# Substitutions in a nanobody against a bacterial VRR-NUC domain-containing protein

The starting design is a nanobody (VHH) that sets its CDR loops against a largely helical surface of a bacterial VRR-NUC domain-containing protein. All structures and binding changes described here are computed predictions, not measurements.

Target sequence: MNLGEYQHCVCRKMGNTQAHCLGEYTLGEQGKQVRLTPKTGERGVAIVLDGCVLRDNQPKCDGLFLWQGNQRHAAVLVELKGAGDIPHAFEQLAYVKRHRAEYRQLVACLEEEARGRVEEKAVVVTNGLLPKPEQERLENHHGIRVMAVIHCEASSPIPEIRDYL

Starting nanobody: QVQLVESGGGMVQPGGSLRLSCAASGFTFRYSFMSWVRRAPGKGPEWVSTILSSGSYIDYADSVKGRFTISRDNAKNTLYLQMNSLKPEDTALYYCAKESVYKAGEPDYWGQGTQVTVSS

In silico complex, binder last:
Amino acid sequence: MNLGEYQHCVCRKMGNTQAHCLGEYTLGEQGKQVRLTPKTGERGVAIVLDGCVLRDNQPKCDGLFLWQGNQRHAAVLVELKGAGDIPHAFEQLAYVKRHRAEYRQLVACLEEEARGRVEEKAVVVTNGLLPKPEQERLENHHGIRVMAVIHCEASSPIPEIRDYL
Amino acid sequence: QVQLVESGGGMVQPGGSLRLSCAASGFTFRYSFMSWVRRAPGKGPEWVSTILSSGSYIDYADSVKGRFTISRDNAKNTLYLQMNSLKPEDTALYYCAKESVYKAGEPDYWGQGTQVTVSS
């Protein structure tokens, strides 16, 4: 998948220079991790936003997965948050989706390659908990769909999010 | 019903100060991105400042940086704009605006405005 000027922000199997890249399809920060592993016939990339694509002082998310399936395609914004900061994650996701031109450019790259609509979603990975009614309220008030709020601790298996697509 | 009621405008000499307030109701203020927008006589709307729902990030138009301070009190559902070192070109009708959750960077509600006039 060609991402133009942002190609250097894509996680690789080996030789990663970005601290958020814990593997070709794995993003992580401070003991929290998440991956989106493409199956045979699919394509996927994990992209570092904070510190690579998004370098200024404006609000940022940690990363982005782009996924190209057979007839469905998705952009999944990723926020890795401590327990006390979950509402702040929704604020950051909403800002990136609505205000960051870099995000829109990355979605456009997938739209062009896939020649179709891209589903725009987010995931929050946290070592805290968020009750479902609270999640729905935050989604509605920020205008963003969070496909999962996933509990992850440093010793946990790496969450695989492909099944939430 | 969404309501935004601006107040605190008035006449002031150049170099003076004013503090605008905006009382918000009919929506969950603490989750909304809020802005001040102004309209000078004979001109279209000009964005002044935006503050995110928690206050974690603030941005200003270049023309007001260093002179204006946006703030919010989520417990009181109130947005503020402290305007210092006012200039004649700051003369405008000032609107409190709620950002749309559907359209990036576009307000979906604003109030009637409060007039600020800066003249000798």

Residues are numbered sequentially along each chain, not by an antibody scheme. In CDR1, Thr28 and Tyr31 lie against target His141, while Phe33 rests on the helix carrying target Glu91, Tyr95 and Arg98. In CDR2, Ser53, Ser54 and Ser56 hydrogen-bond to target Glu91, and Leu52 and Tyr57 meet target Tyr95. CDR3 reaches target Arg98, His99, His142 and Gly143. Each mutant is built on the running best and compared with it, beginning with this design.

## CDR3 and CDR1 along the target helices

The first mutant changes serine 100 to aspartate in CDR3, where the serine only grazes target Arg98. Predicted binding is reduced. The aspartate stays just as peripheral and forms no salt bridge, so its charge may cost some solvation without finding a partner.

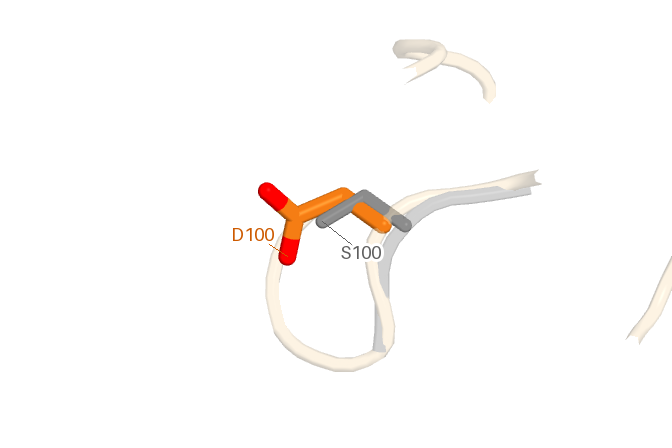
Serine 100 to aspartate, with the old side chain gray and the new one orange; target residues, blue in the close-ups, are too distant to be drawn here. Throughout, dashed lines are the polar contacts of just the one model drawn; the text goes by what most predictions agree on, which may be fewer bonds.

In CDR1, tyrosine 31 to tryptophan enlarges a ring that lies against target Arg137, Leu138 and His141 and hydrogen-bonds to the arginine. The modelled interface deteriorates. Tryptophan keeps the packing, and both its backbone and binder Ser32 bond to His141, but the Arg137 bond disappears and binder Thr28 loses hold of His141. The bulkier ring, which lacks a hydroxyl, seems to reseat the loop unfavorably.

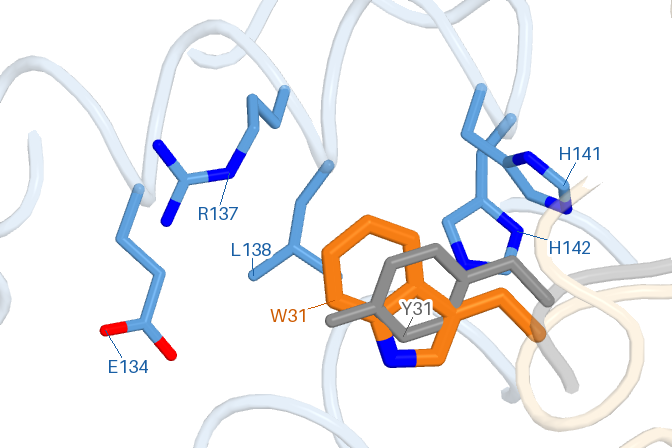
Tyrosine 31 to tryptophan, beside target Glu134, Arg137, Leu138 and His141.

Glutamate 99 to aspartate shortens a CDR3 side chain that forms a salt bridge with target Arg98 and a hydrogen bond with target His99. The predicted effect is strongly negative, and the nanobody can no longer be placed reliably. Since the charge is the same, the reach of glutamate's extra methylene probably matters.

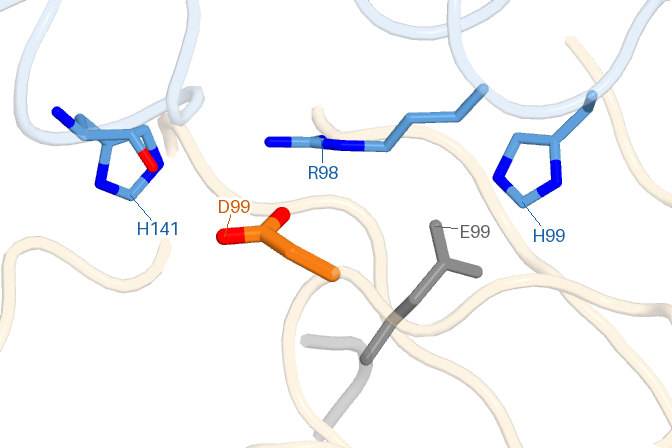
Glutamate 99 to aspartate, with target Arg98, His99 and His141.

## Around target Glu91, Tyr95 and Arg98

Leucine 52 to phenylalanine replaces a CDR2 residue nestled against target Glu91 and Tyr95. Predicted binding is greatly reduced, leaving no dependable model of the complex. A larger, rigid ring may not fit the space that the branched leucine fills.

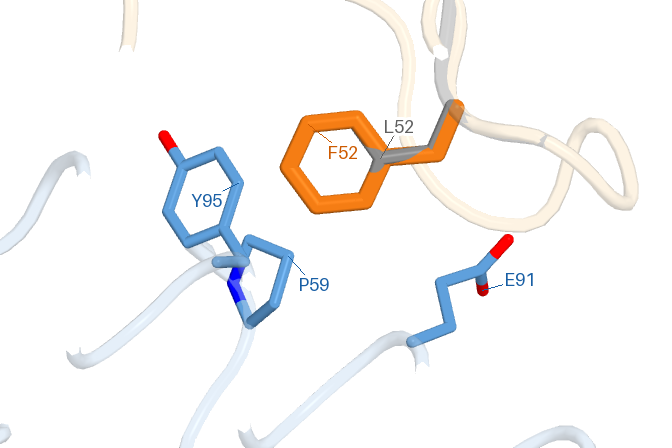
Leucine 52 to phenylalanine, overlaid on the earlier design's pose, with target Pro59, Glu91 and Tyr95.

Also in CDR2, tyrosine 57 to alanine removes a ring that covers target Gln58, Pro59 and Tyr95. The modelled interface deteriorates sharply, and the binding orientation becomes uncertain. A methyl group presumably cannot span the target's loop and helix as the ring does.

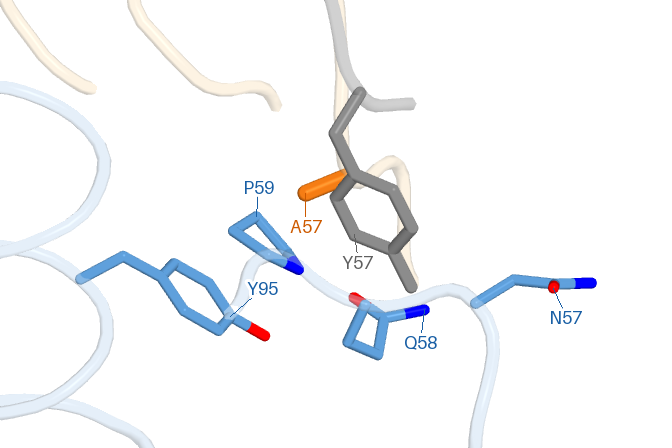
Tyrosine 57 to alanine, near target Asn57, Gln58, Pro59 and Tyr95.

Phenylalanine 33 to tryptophan expands the CDR1 ring that rests on target Glu91, Tyr95 and Arg98. Here the predicted effect is negative. Tryptophan hydrogen-bonds to Glu91 and also reaches target Ala94 and His99, but binder Ser54 loses its backbone bond to Glu91 and binder Glu99 its salt bridge. The added contacts apparently displace more valuable ones.

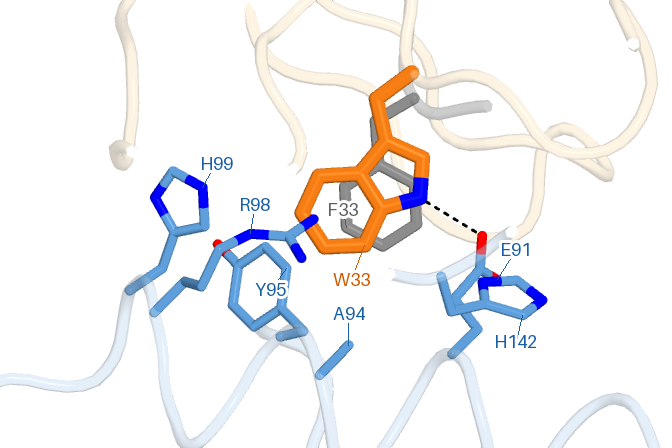
Phenylalanine 33 to tryptophan, among target Glu91, Ala94, Tyr95, Arg98 and His99.

Glutamate 99 to serine puts a small, neutral residue in place of the acid that engages target Arg98 and His99. Predicted binding is much reduced, and no trustworthy placement emerges. Together with the aspartate mutant, this suggests that the position needs length, probably along with charge. The starting design remains the running best.

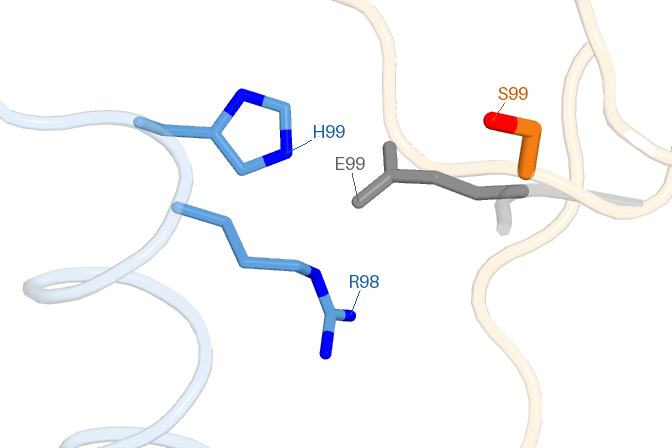
Glutamate 99 to serine, superimposed on the earlier design's pose, with target Arg98 and His99.

## CDR3 between target Arg98 and His142

Valine 101 to proline alters a CDR3 residue in contact with target His142 and Gly143. The modelled interface improves, and this mutant becomes the running best. Proline keeps the His142 contact and gives up Gly143, while its backbone accepts a hydrogen bond from target Arg98. Its ring restricts backbone rotation and may hold the loop in a suitable shape.

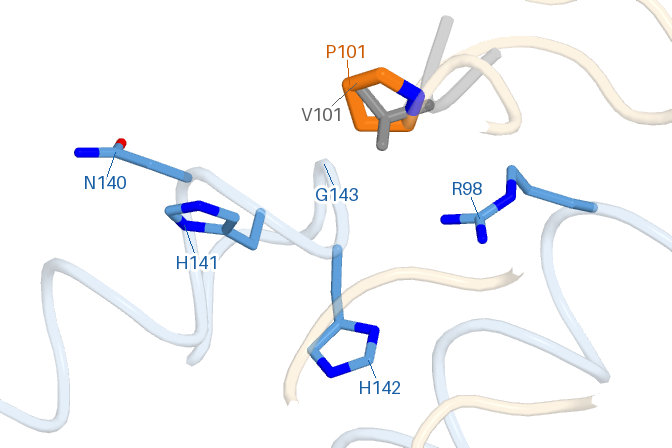
Valine 101 to proline, with target Arg98 and the stretch from Asn140 to Gly143.

Glycine 105 to tyrosine adds a large side chain at a CDR3 position that has no lasting contact with the target. Predicted binding is improved, so Tyr105 joins Pro101 in the running best. The tyrosine settles against target His99, probably covering surface that glycine leaves unused.

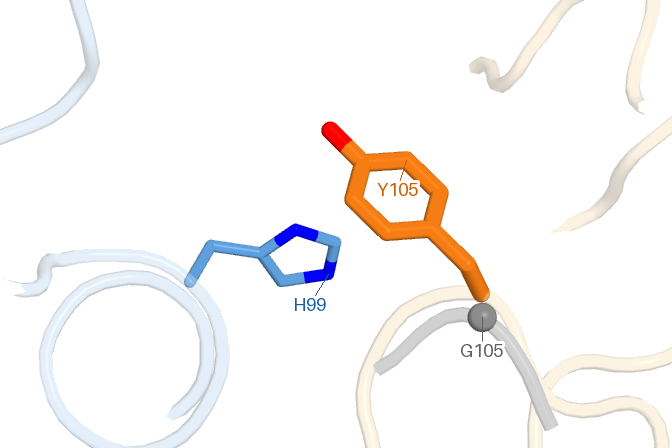
Glycine 105 to tyrosine, beside target His99.

Next door, alanine 104 to arginine replaces a methyl group that now touches target Arg98 and His99. The predicted effect is large and negative. The new arginine still contacts Arg98 but comes close to the target's own Arg104, making charge repulsion a likely cause. CDR1 contacts shift too, with binder Tyr31 losing a hydrogen bond to target Glu134 and binder Phe33 a contact with target His142.

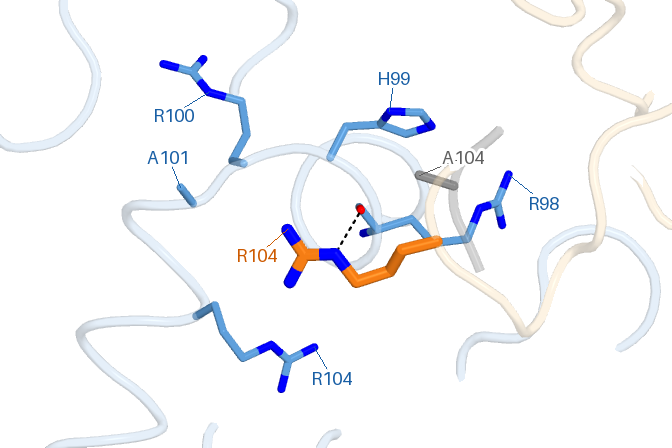
Alanine 104 to arginine, with target Arg98, His99, Arg100, Ala101 and Arg104.

Proline 101 to asparagine introduces a polar side chain where proline leans on target His142 and bonds through its backbone to target Arg98. Predicted binding is sharply reduced. Asparagine keeps these contacts and adds hydrogen bonds to the backbone of target Asn140 and His141. However, binder Thr28 loses its backbone bond to His141, and binder Phe33 leaves His142. The new bonds may not repay a looser loop and the cost of stripping water from an amide.

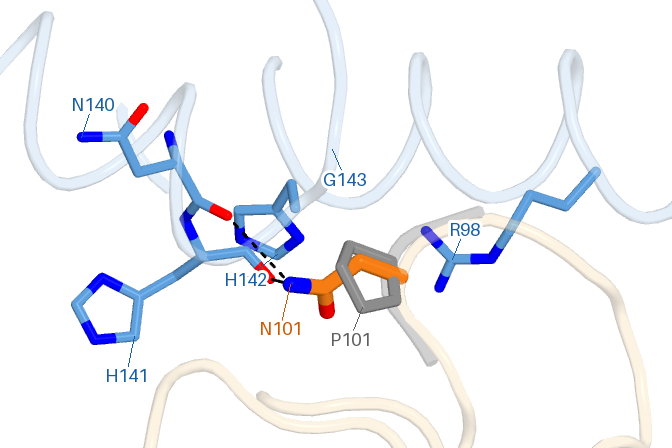
Proline 101 to asparagine, near target Arg98, Asn140, His141 and His142.

Proline 101 to leucine brings a larger hydrophobic group to the same contacts with target Arg98 and His142. The modelled interface deteriorates. Leucine retains both and reaches target Gly143, yet CDR1 loses the Thr28 backbone bond, the Tyr31 bond to target Glu134 and the Phe33 contact with His142, although Thr28 bonds to target His141 in another way. Extra bulk or flexibility here seems to unsettle the neighboring loop, and Pro101 stays.

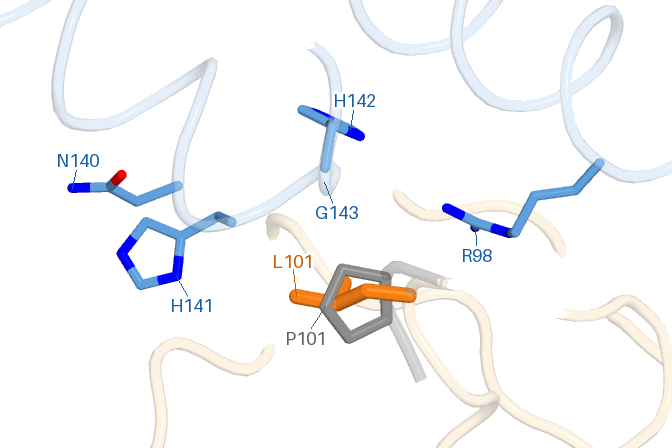
Proline 101 to leucine, near target Arg98, His142 and Gly143.

## The margins of CDR1 and CDR3

Serine 32 to glycine removes a CDR1 side chain that only brushes target His141. Predicted binding is essentially unchanged, and the running best keeps its serine. Glycine makes no persistent contact, which suggests that the original touch contributes little.

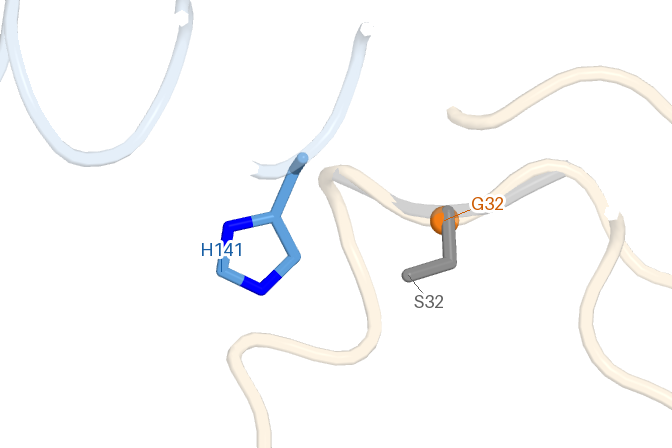
Serine 32 to glycine, beside target His141.

Proline 107 to tyrosine changes a residue late in CDR3 that does not consistently touch the target. The predicted effect is positive, and Tyr107 is carried forward. The tyrosine makes no stable target contact either, so the contacts do not explain the gain.

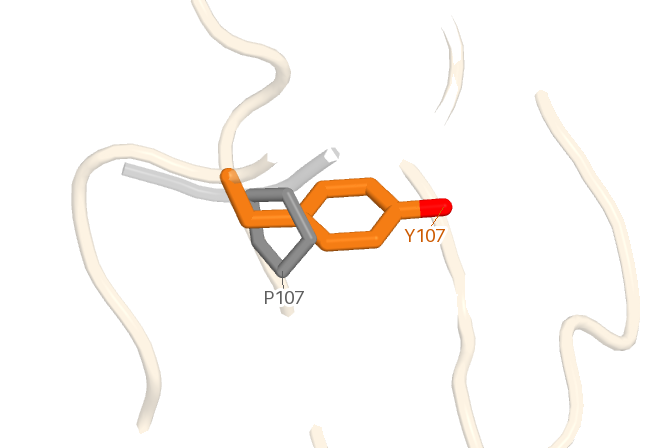
Proline 107 to tyrosine, with no target residue near enough to be drawn.

## The contacts with target His142

With Tyr105 and Tyr107 in place, proline 101 to valine restores the starting residue where proline meets target Arg98 and His142. Predicted binding is reduced. Valine touches target His142 and Gly143 and also makes the backbone bond to Arg98, so that bond alone cannot explain proline's advantage. Binder Tyr31 no longer lies against target Glu134, and Thr28 again loses its backbone bond, suggesting that proline indirectly helps seat CDR1.

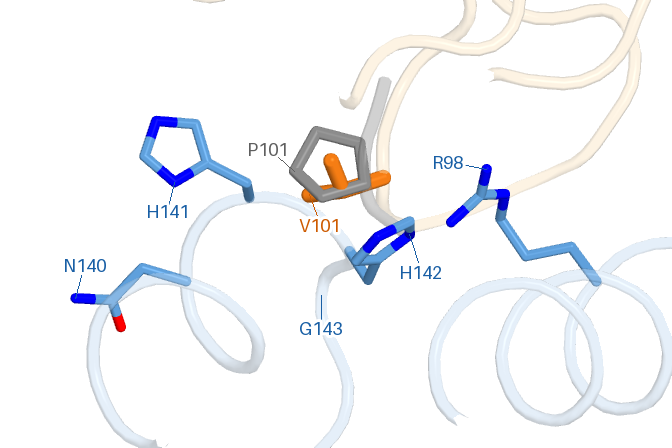
Proline 101 to valine, with target Arg98, His141, His142 and Gly143.

Phenylalanine 33 to tryptophan is now made in the running best, where the phenyl ring contacts target Glu91, Tyr95, Arg98 and His142. The modelled interface deteriorates severely. Tryptophan again bonds to Glu91 and reaches target Ala94 and His99, but it leaves His142. Binder Ser54 loses its hydrogen bonds to Glu91, and binder Tyr31 its packing against target Glu134. In both backgrounds, the indole appears to disturb CDR2's hold on Glu91.

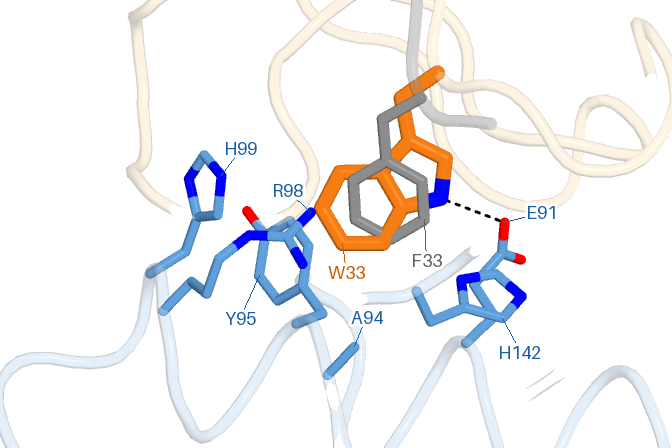
Phenylalanine 33 to tryptophan, with target Glu91, Ala94, Tyr95, Arg98, His99 and His142.

## The whole interface

The best design overall combines valine 101 to proline, glycine 105 to tyrosine and proline 107 to tyrosine, all in CDR3. Its predicted binding is greatly improved over the start, and its interface is modelled with confidence.

Final nanobody: QVQLVESGGGMVQPGGSLRLSCAASGFTFRYSFMSWVRRAPGKGPEWVSTILSSGSYIDYADSVKGRFTISRDNAKNTLYLQMNSLKPEDTALYYCAKESPYKAYEYDYWGQGTQVTVSS

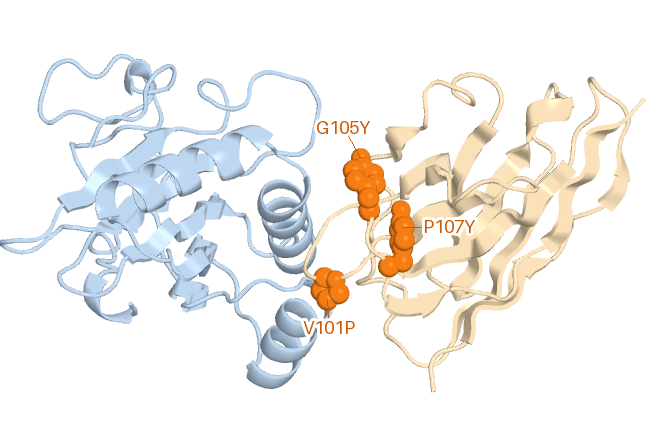
The final complex, with the target pale blue, the nanobody pale orange and the side chains that differ from the start shown as orange spheres.

Against this target, the predictions favor a binder that fits closely around the helix bearing Glu91, Tyr95, Arg98 and His99. On the nanobody, that means phenylalanine at 33, leucine at 52, a tyrosine ring at 57 and the long acidic side chain of glutamate at 99. Serines 53, 54 and 56 supply hydrogen bonds to target Glu91, though no mutant tests them directly.

Near target His141 and His142, the predictions prefer tyrosine at binder position 31 and a rigid proline at 101. Beside target His99, they favor a small residue at 104 and tyrosine at 105. Tyrosine at 107 is also preferred, for reasons the contacts leave open.

The changes to avoid are bulkier rings at binder positions 31, 33 and 52, shorter side chains at 57 and 99, aspartate at 100 and positive charge at 104. Added contacts deserve caution whenever they come at the expense of the existing hydrogen bonds to target Glu91 and His141.